# A minibinder against a TIGR04540 family protein

The target was a TIGR04540 family protein from Eubacteriales.

Target sequence: MDKSELRLYYKNQEDLSYALREYIDYYFEGNIEDEKLEANIIKVIKGNEDKFYKNNEVAKKPKQILGKSRLDLIEKILNKKK

Starting binder: QASIEEVNYALHRFRDYLEARAKGEVSEENGNYLSPEDLEALKAIFAEFGYTSVVKKVEEILAQ

Predicted starting complex, target first:
């Protein structure tokens, strides 16, 4: 699977979370530009809100797989689009 | 133990280094040089936060 691209849809929380984790790590390995990371994270979270969020907060599975640091990055990206 | 702020700084500093290295622009004058000792310290922080593929990237560089 091409790590430089995210799919728009994932069938469950685990697949979504590992895909996000691998994509973020690939970015820090120097393989993804800032703008592409930001655009694709926003797009994927928007398309998979029902898996990423539960009761208006990040669901347990994404929290466990992503960890605090990757979640902090995602939250900063989502807040920037204002 | 490193804070979230420290790991974020380490990750972005390392990414800047990789970009400079790809362009052939690493130097102390450009402020982007990382010694082997610096890379080992960053690796420890990355490992602490579970950035295992980033750790492997640092190890690849150190092996060169």

All structures and binding outcomes described here were computed rather than measured.

## L11I

The predicted affinity with L11I trailed far behind that of the starting design, which remained the current lead. Leu11, in the binder's first helix, had rested against target Phe28, whereas the variant could not be placed reliably. Isoleucine is equally large but branches nearer the backbone, so this contact may depend on shape as well as hydrophobicity.

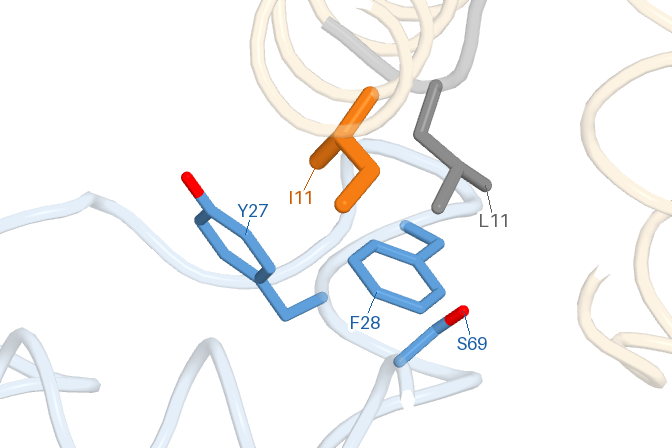
L11I is shown near target Tyr27, Phe28 and Ser69, with the old side chain gray, the new one orange and target residues blue. Throughout, dashed lines are the polar contacts of just the one model drawn; the discussion ignores those that don't recur across predictions.

## V7L + Y51K

The V7L + Y51K variant was predicted to bind far worse and was dropped. Binder Tyr51, in a loop, had lain against target Asp25, Phe28, Ser69 and Arg70, hydrogen-bonding to Ser69. First-helix Val7 had only grazed that serine. Losing the broad aromatic ring seemed the likelier cause, but the swaps came together and gave no dependable complex.

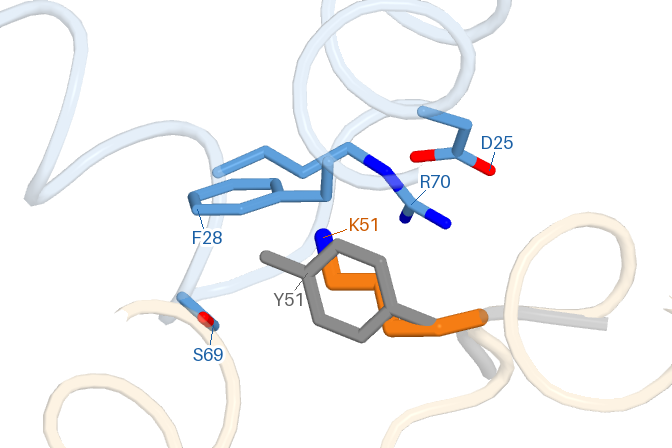
Y51K is overlaid on the earlier pose beside target Asp25, Phe28, Ser69 and Arg70.

## F14I

For F14I, the model expected binding to fall, and the swap was rejected. Phe14, in the binder's first helix, had only brushed target Phe28. With the variant's placement uncertain, that marginal contact did not explain the loss.

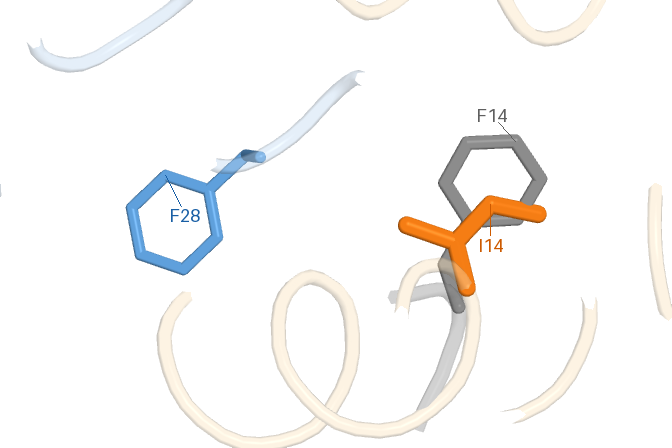
F14I is superimposed on the earlier pose near target Phe28.

## R15T + V54A

R15T + V54A probably left the binder holding far less tightly, by prediction, and was discarded. First-helix Arg15 had hydrogen-bonded to the target backbone at Tyr27 and Ile32, leaned on Tyr27 and Phe28, and formed a salt bridge with Asp34. Third-helix Val54 had merely skimmed target Asp25, Phe28 and Glu29. Short, neutral threonine could hardly replace the arginine's network, although no clear binding mode emerged and neither swap was isolated.

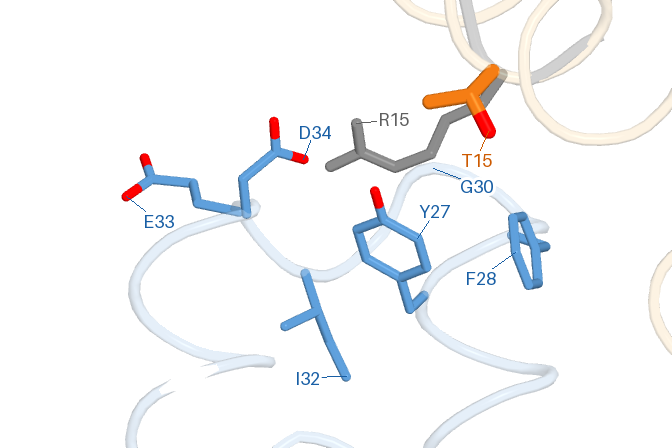
R15T is laid onto the earlier pose among target Tyr27, Phe28, Ile32 and Asp34.

## K57R

When K57R was put into the binder, predicted affinity fell sharply, and the starting design stayed ahead. Third-helix Lys57 had scarcely reached target Glu29, and the variant had no convincing placement. Arginine keeps the positive charge on a broader head, and the contacts did not account for so large a penalty.

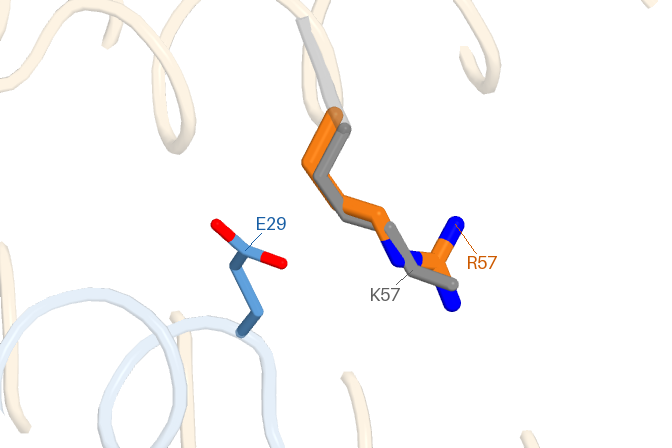
K57R is shown beside target Glu29.

## I4E + A22K

The predicted affinity conferred by I4E + A22K far exceeded that of the current lead, and both swaps were carried forward. Early in the binder's first helix, Ile4 had touched target Lys68 and Asp72. Glu4 kept only Lys68, whose charge it complements. Farther along, Ala22 had lacked a steady partner, while the longer Lys22 hydrogen-bonded to the backbone of Gly30 in a target loop.

Elsewhere, binder Asn8 settled against target Ser69, and binder Lys57 against target Glu29. The binder's loop gave ground: Gly50 lost its backbone hydrogen bond to target Arg70, and Tyr51 lost its contact with target Phe28 and its hydrogen bond to Ser69. Neither swap could be credited alone.

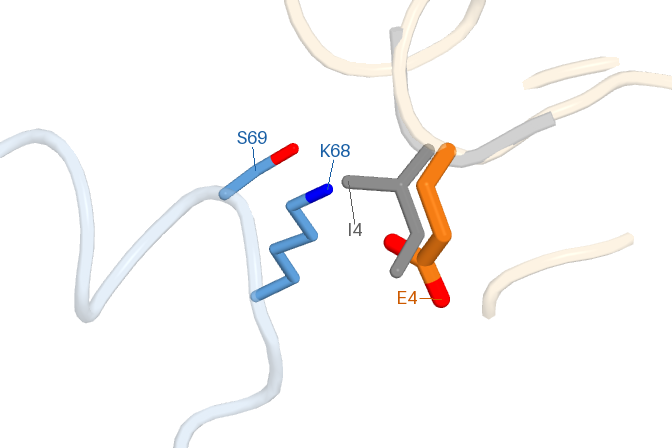
I4E is shown near target Lys68 and Ser69, with the old binder laid onto the new pose.

## V7N + Y51E

The V7N + Y51E variant bound far worse in the model and was set aside, its geometry unresolved. The binder's loop residue Tyr51 had still leaned on target Arg70, while Val7 lightly touched target Ser69. Glutamate might in principle pair with that arginine, but both swaps removed nonpolar surface, which may have mattered more.

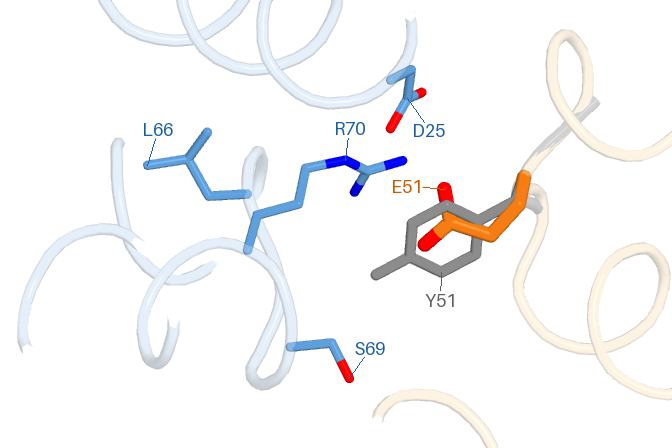
Y51E is overlaid on the earlier pose near target Asp25, Leu66, Ser69 and Arg70.

## L18Y

For L18Y, the model expected binding to drop steeply, so leucine stayed. Leu18, in the binder's first helix, had nestled against target Glu29. No trustworthy arrangement was found for the variant, perhaps because a larger, rigid ring fitted poorly where the target's helix gives way to a loop.

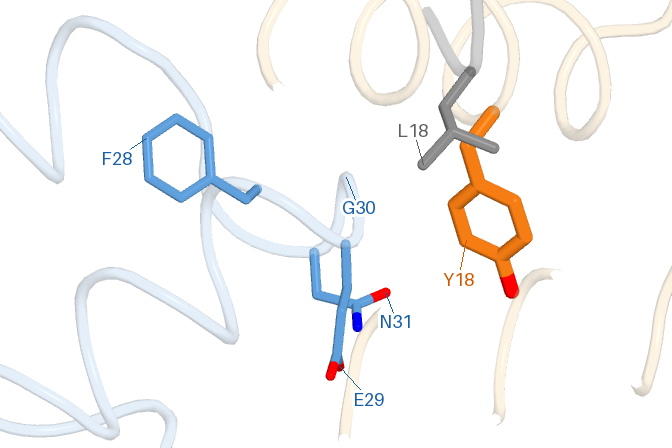
L18Y is shown with target Phe28, Glu29, Gly30 and Asn31.

## N8D + H12Y

N8D + H12Y was predicted to leave the binder far less tightly bound and was not kept. In the first helix, Asn8 had contacted target Ser69, and His12 had met target Phe28. Aspartate may have been repelled by target Asp72, or tyrosine may have crowded Phe28. The modelled complex was too uncertain to settle the question.

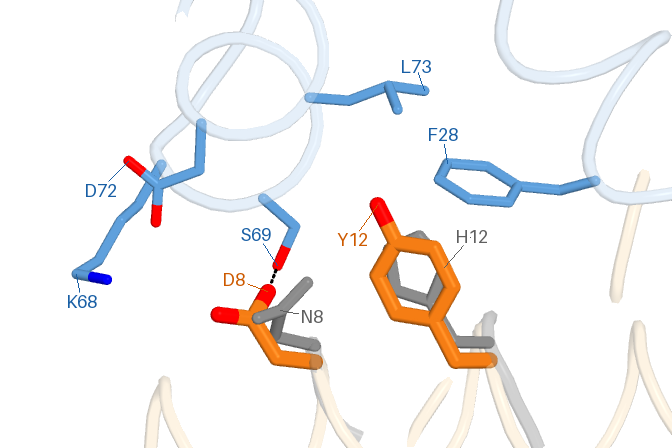
N8D + H12Y is shown near target Phe28, Ser69 and Asp72.

## E19M

When E19M was introduced, predicted affinity rose greatly, and this design became the current lead. Glu19, in the binder's first helix, had sat close to the like charge of target Glu33. Met19 instead lay against target Gly30, and binder Arg15 gained a further hydrogen bond to target Tyr27. The swap plausibly relieved repulsion while fitting a flexible, nonpolar side chain over the glycine's accessible backbone.

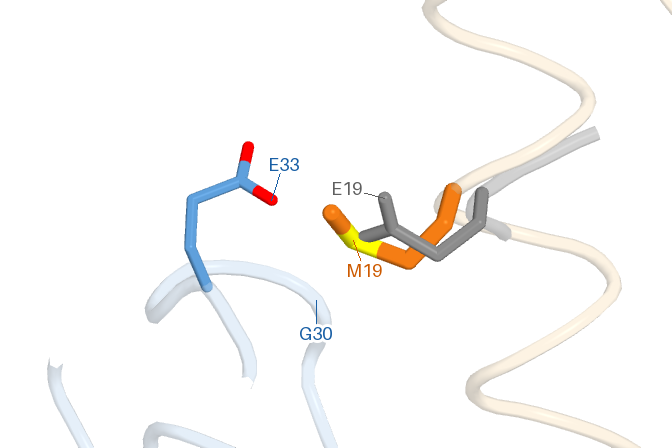
E19M is shown beside target Gly30 and Glu33.

## K57E

The computed affinity with K57E fell far short of the current lead's, and lysine was retained. Binder Lys57 had been resting on target Glu29. An acid there would probably repel that glutamate, although the variant yielded no reliable structure to confirm it. Charge could not be the whole story, since arginine had also fared badly in the starting design.

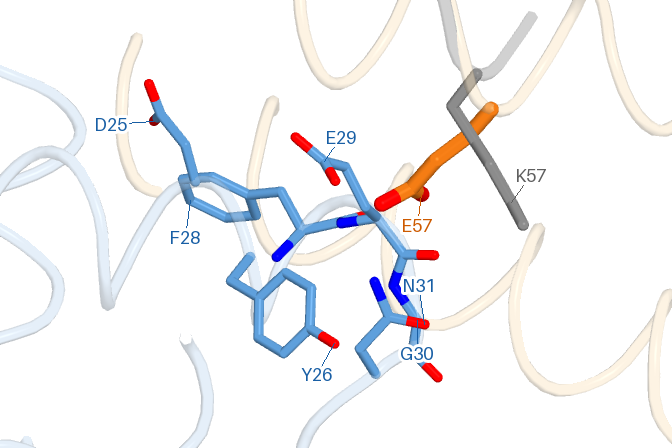
K57E is superimposed on the earlier pose near target Asp25, Phe28 and Glu29.

## L11V + M19Y

The L11V + M19Y variant was modelled as a far weaker binder and was dropped. Both swaps altered first-helix packing, that of Leu11 on target Phe28 and that of Met19 on target Gly30. Valine shares the early branching of the isoleucine tried before, and tyrosine is less pliable than methionine. Either could have spoiled the fit, and the new contacts remained undetermined.

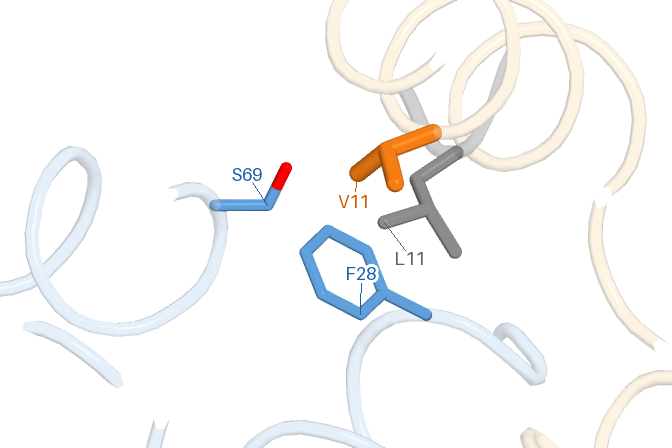
L11V is laid onto the earlier pose beside target Phe28 and Ser69.

## N8R + S53R

For N8R + S53R, the model expected a large fall in binding, and the current lead stood. In the binder's first helix, Arg8 traded the asparagine's contact with target Ser69 for a salt bridge to Asp72. In its third helix, Ser53 had hydrogen-bonded to target Glu29, whereas Arg53 formed salt bridges with target Glu22 and Glu29 but approached the like charge of target Lys3.

Binder Glu4 gained a hydrogen bond to target Ser69. However, binder His12 and Lys57 lost their packing on target Phe28 and Glu29, respectively, and binder Arg15 lost its added bond to target Tyr27. The long arginines apparently bought their salt bridges at the expense of the surrounding fit.

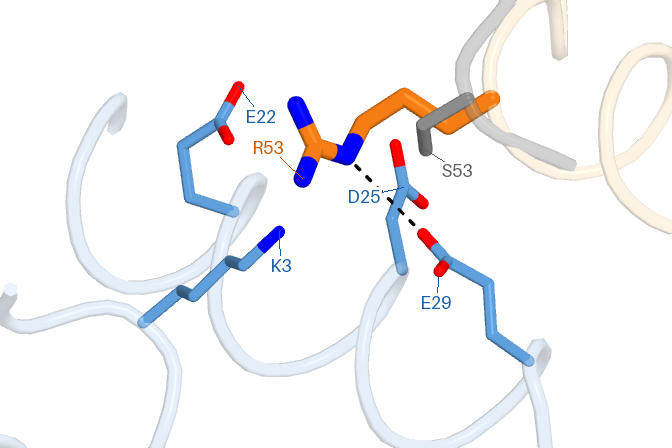
S53R is shown among target Lys3, Glu22, Asp25 and Glu29.

## K57I

K57I probably left the binder less tightly bound, according to the model, and was not adopted. Ile57 still touched target Glu29, while binder Asn8 gained a hydrogen bond to target Asp72 and binder Tyr51 regained target Phe28. These contacts seemingly did not repay the loss of lysine's attraction to the glutamate.

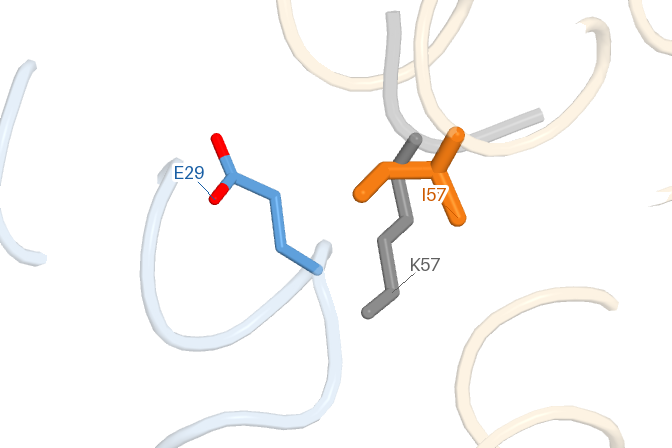
K57I is shown next to target Glu29.

## E4I + R15E

When E4I + R15E entered the binder, predicted affinity dropped a long way, and both swaps were rejected. Binder position 4, beside target Lys68, reverted to isoleucine. At position 15, glutamate could not donate arginine's hydrogen bonds and would face target Asp34 with a like charge. That seemed the likelier culprit, though the paired swaps gave no credible complex to inspect.

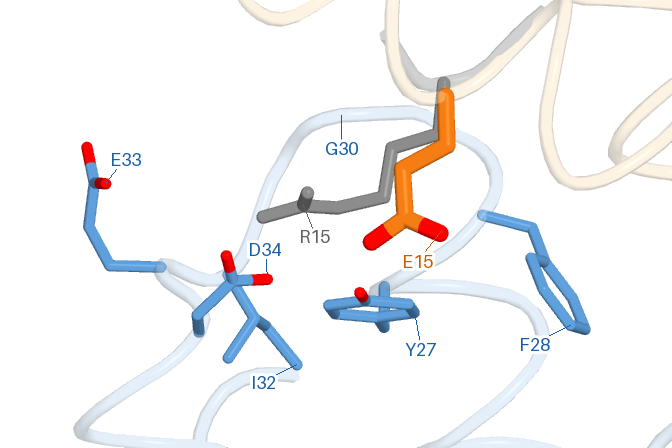
R15E is overlaid on the earlier pose among target Tyr27, Phe28, Ile32 and Asp34.

## E4S + F14R

The affinity predicted for E4S + F14R lagged far behind that of the current lead, which was kept. Binder Glu4 had contacted target Lys68, and binder Phe14 had sat at the fringe of target Phe28. Serine gave up reach and charge, while arginine put a charge in a formerly nonpolar spot. Either may have hurt, but how this variant would sit was unclear.

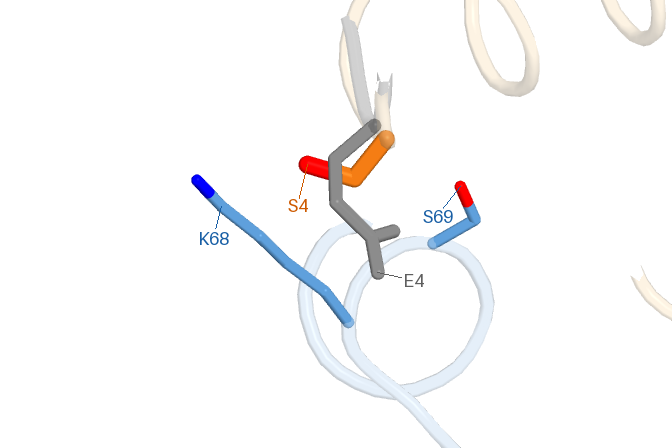
E4S is superimposed on the earlier pose near target Lys68 and Ser69.

## E5K

The E5K variant brought essentially no predicted gain or loss, and the current lead was unchanged. Neither glutamate nor lysine at this first-helix position made lasting contact with the target, which probably explained why charge reversal was tolerated.

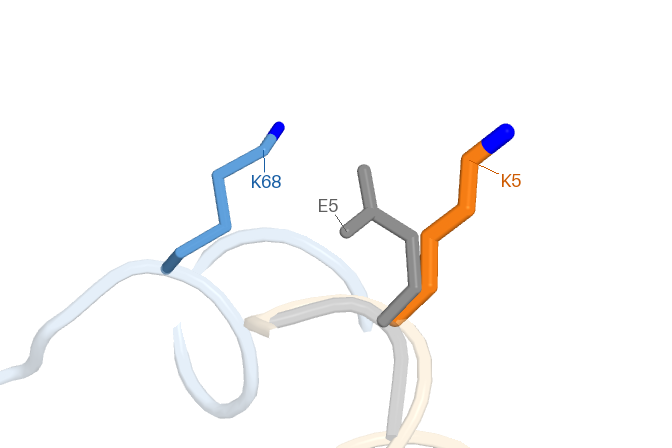
E5K is shown with target Lys68.

## The final design and what the target favors

The best design overall carried I4E + E19M + A22K. It was predicted to bind far better than the starting design, with a confidently modelled interface.

Final binder: QASEEEVNYALHRFRDYLMARKKGEVSEENGNYLSPEDLEALKAIFAEFGYTSVVKKVEEILAQ

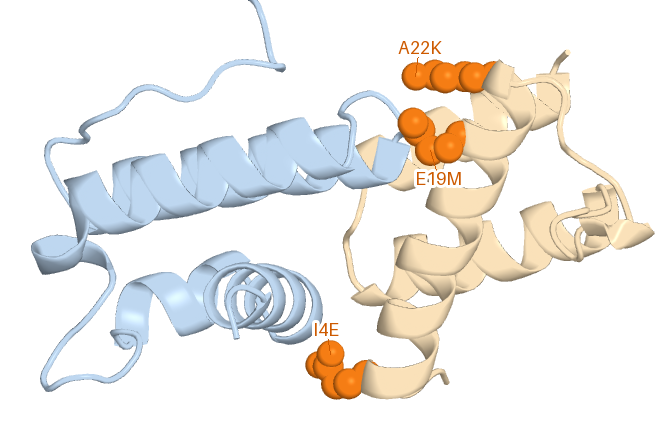
The whole final complex is shown with the target pale blue, the binder pale orange and the side chains that differ from the start as orange spheres.

The predictions favored an interface carried mainly by the binder's first helix. At its center, Arg15 joined the target backbone at Tyr27 and Ile32 and paired with Asp34, while binder Leu11 and His12 covered target Phe28, with binder Phe14 nearby. Around target Gly30, the preferred binder residues were nonpolar Leu18 and Met19 and the long hydrogen-bond donor Lys22. That lysine was only assessed together with binder Glu4, which met target Lys68. Support came from a small, neutral Asn8 on target Ser69, an aromatic Tyr51 on target Arg70, and a compact Ser53 and positive Lys57 at target Glu29.

The predictions disfavored acids facing target Glu29 or Glu33, early branching at binder position 11, tyrosine at 18, and every design that replaced binder Phe14, Arg15, Tyr51 or Lys57. They favored complementary charge where the shape also fitted, and did not reward extra salt bridges that came with lost packing.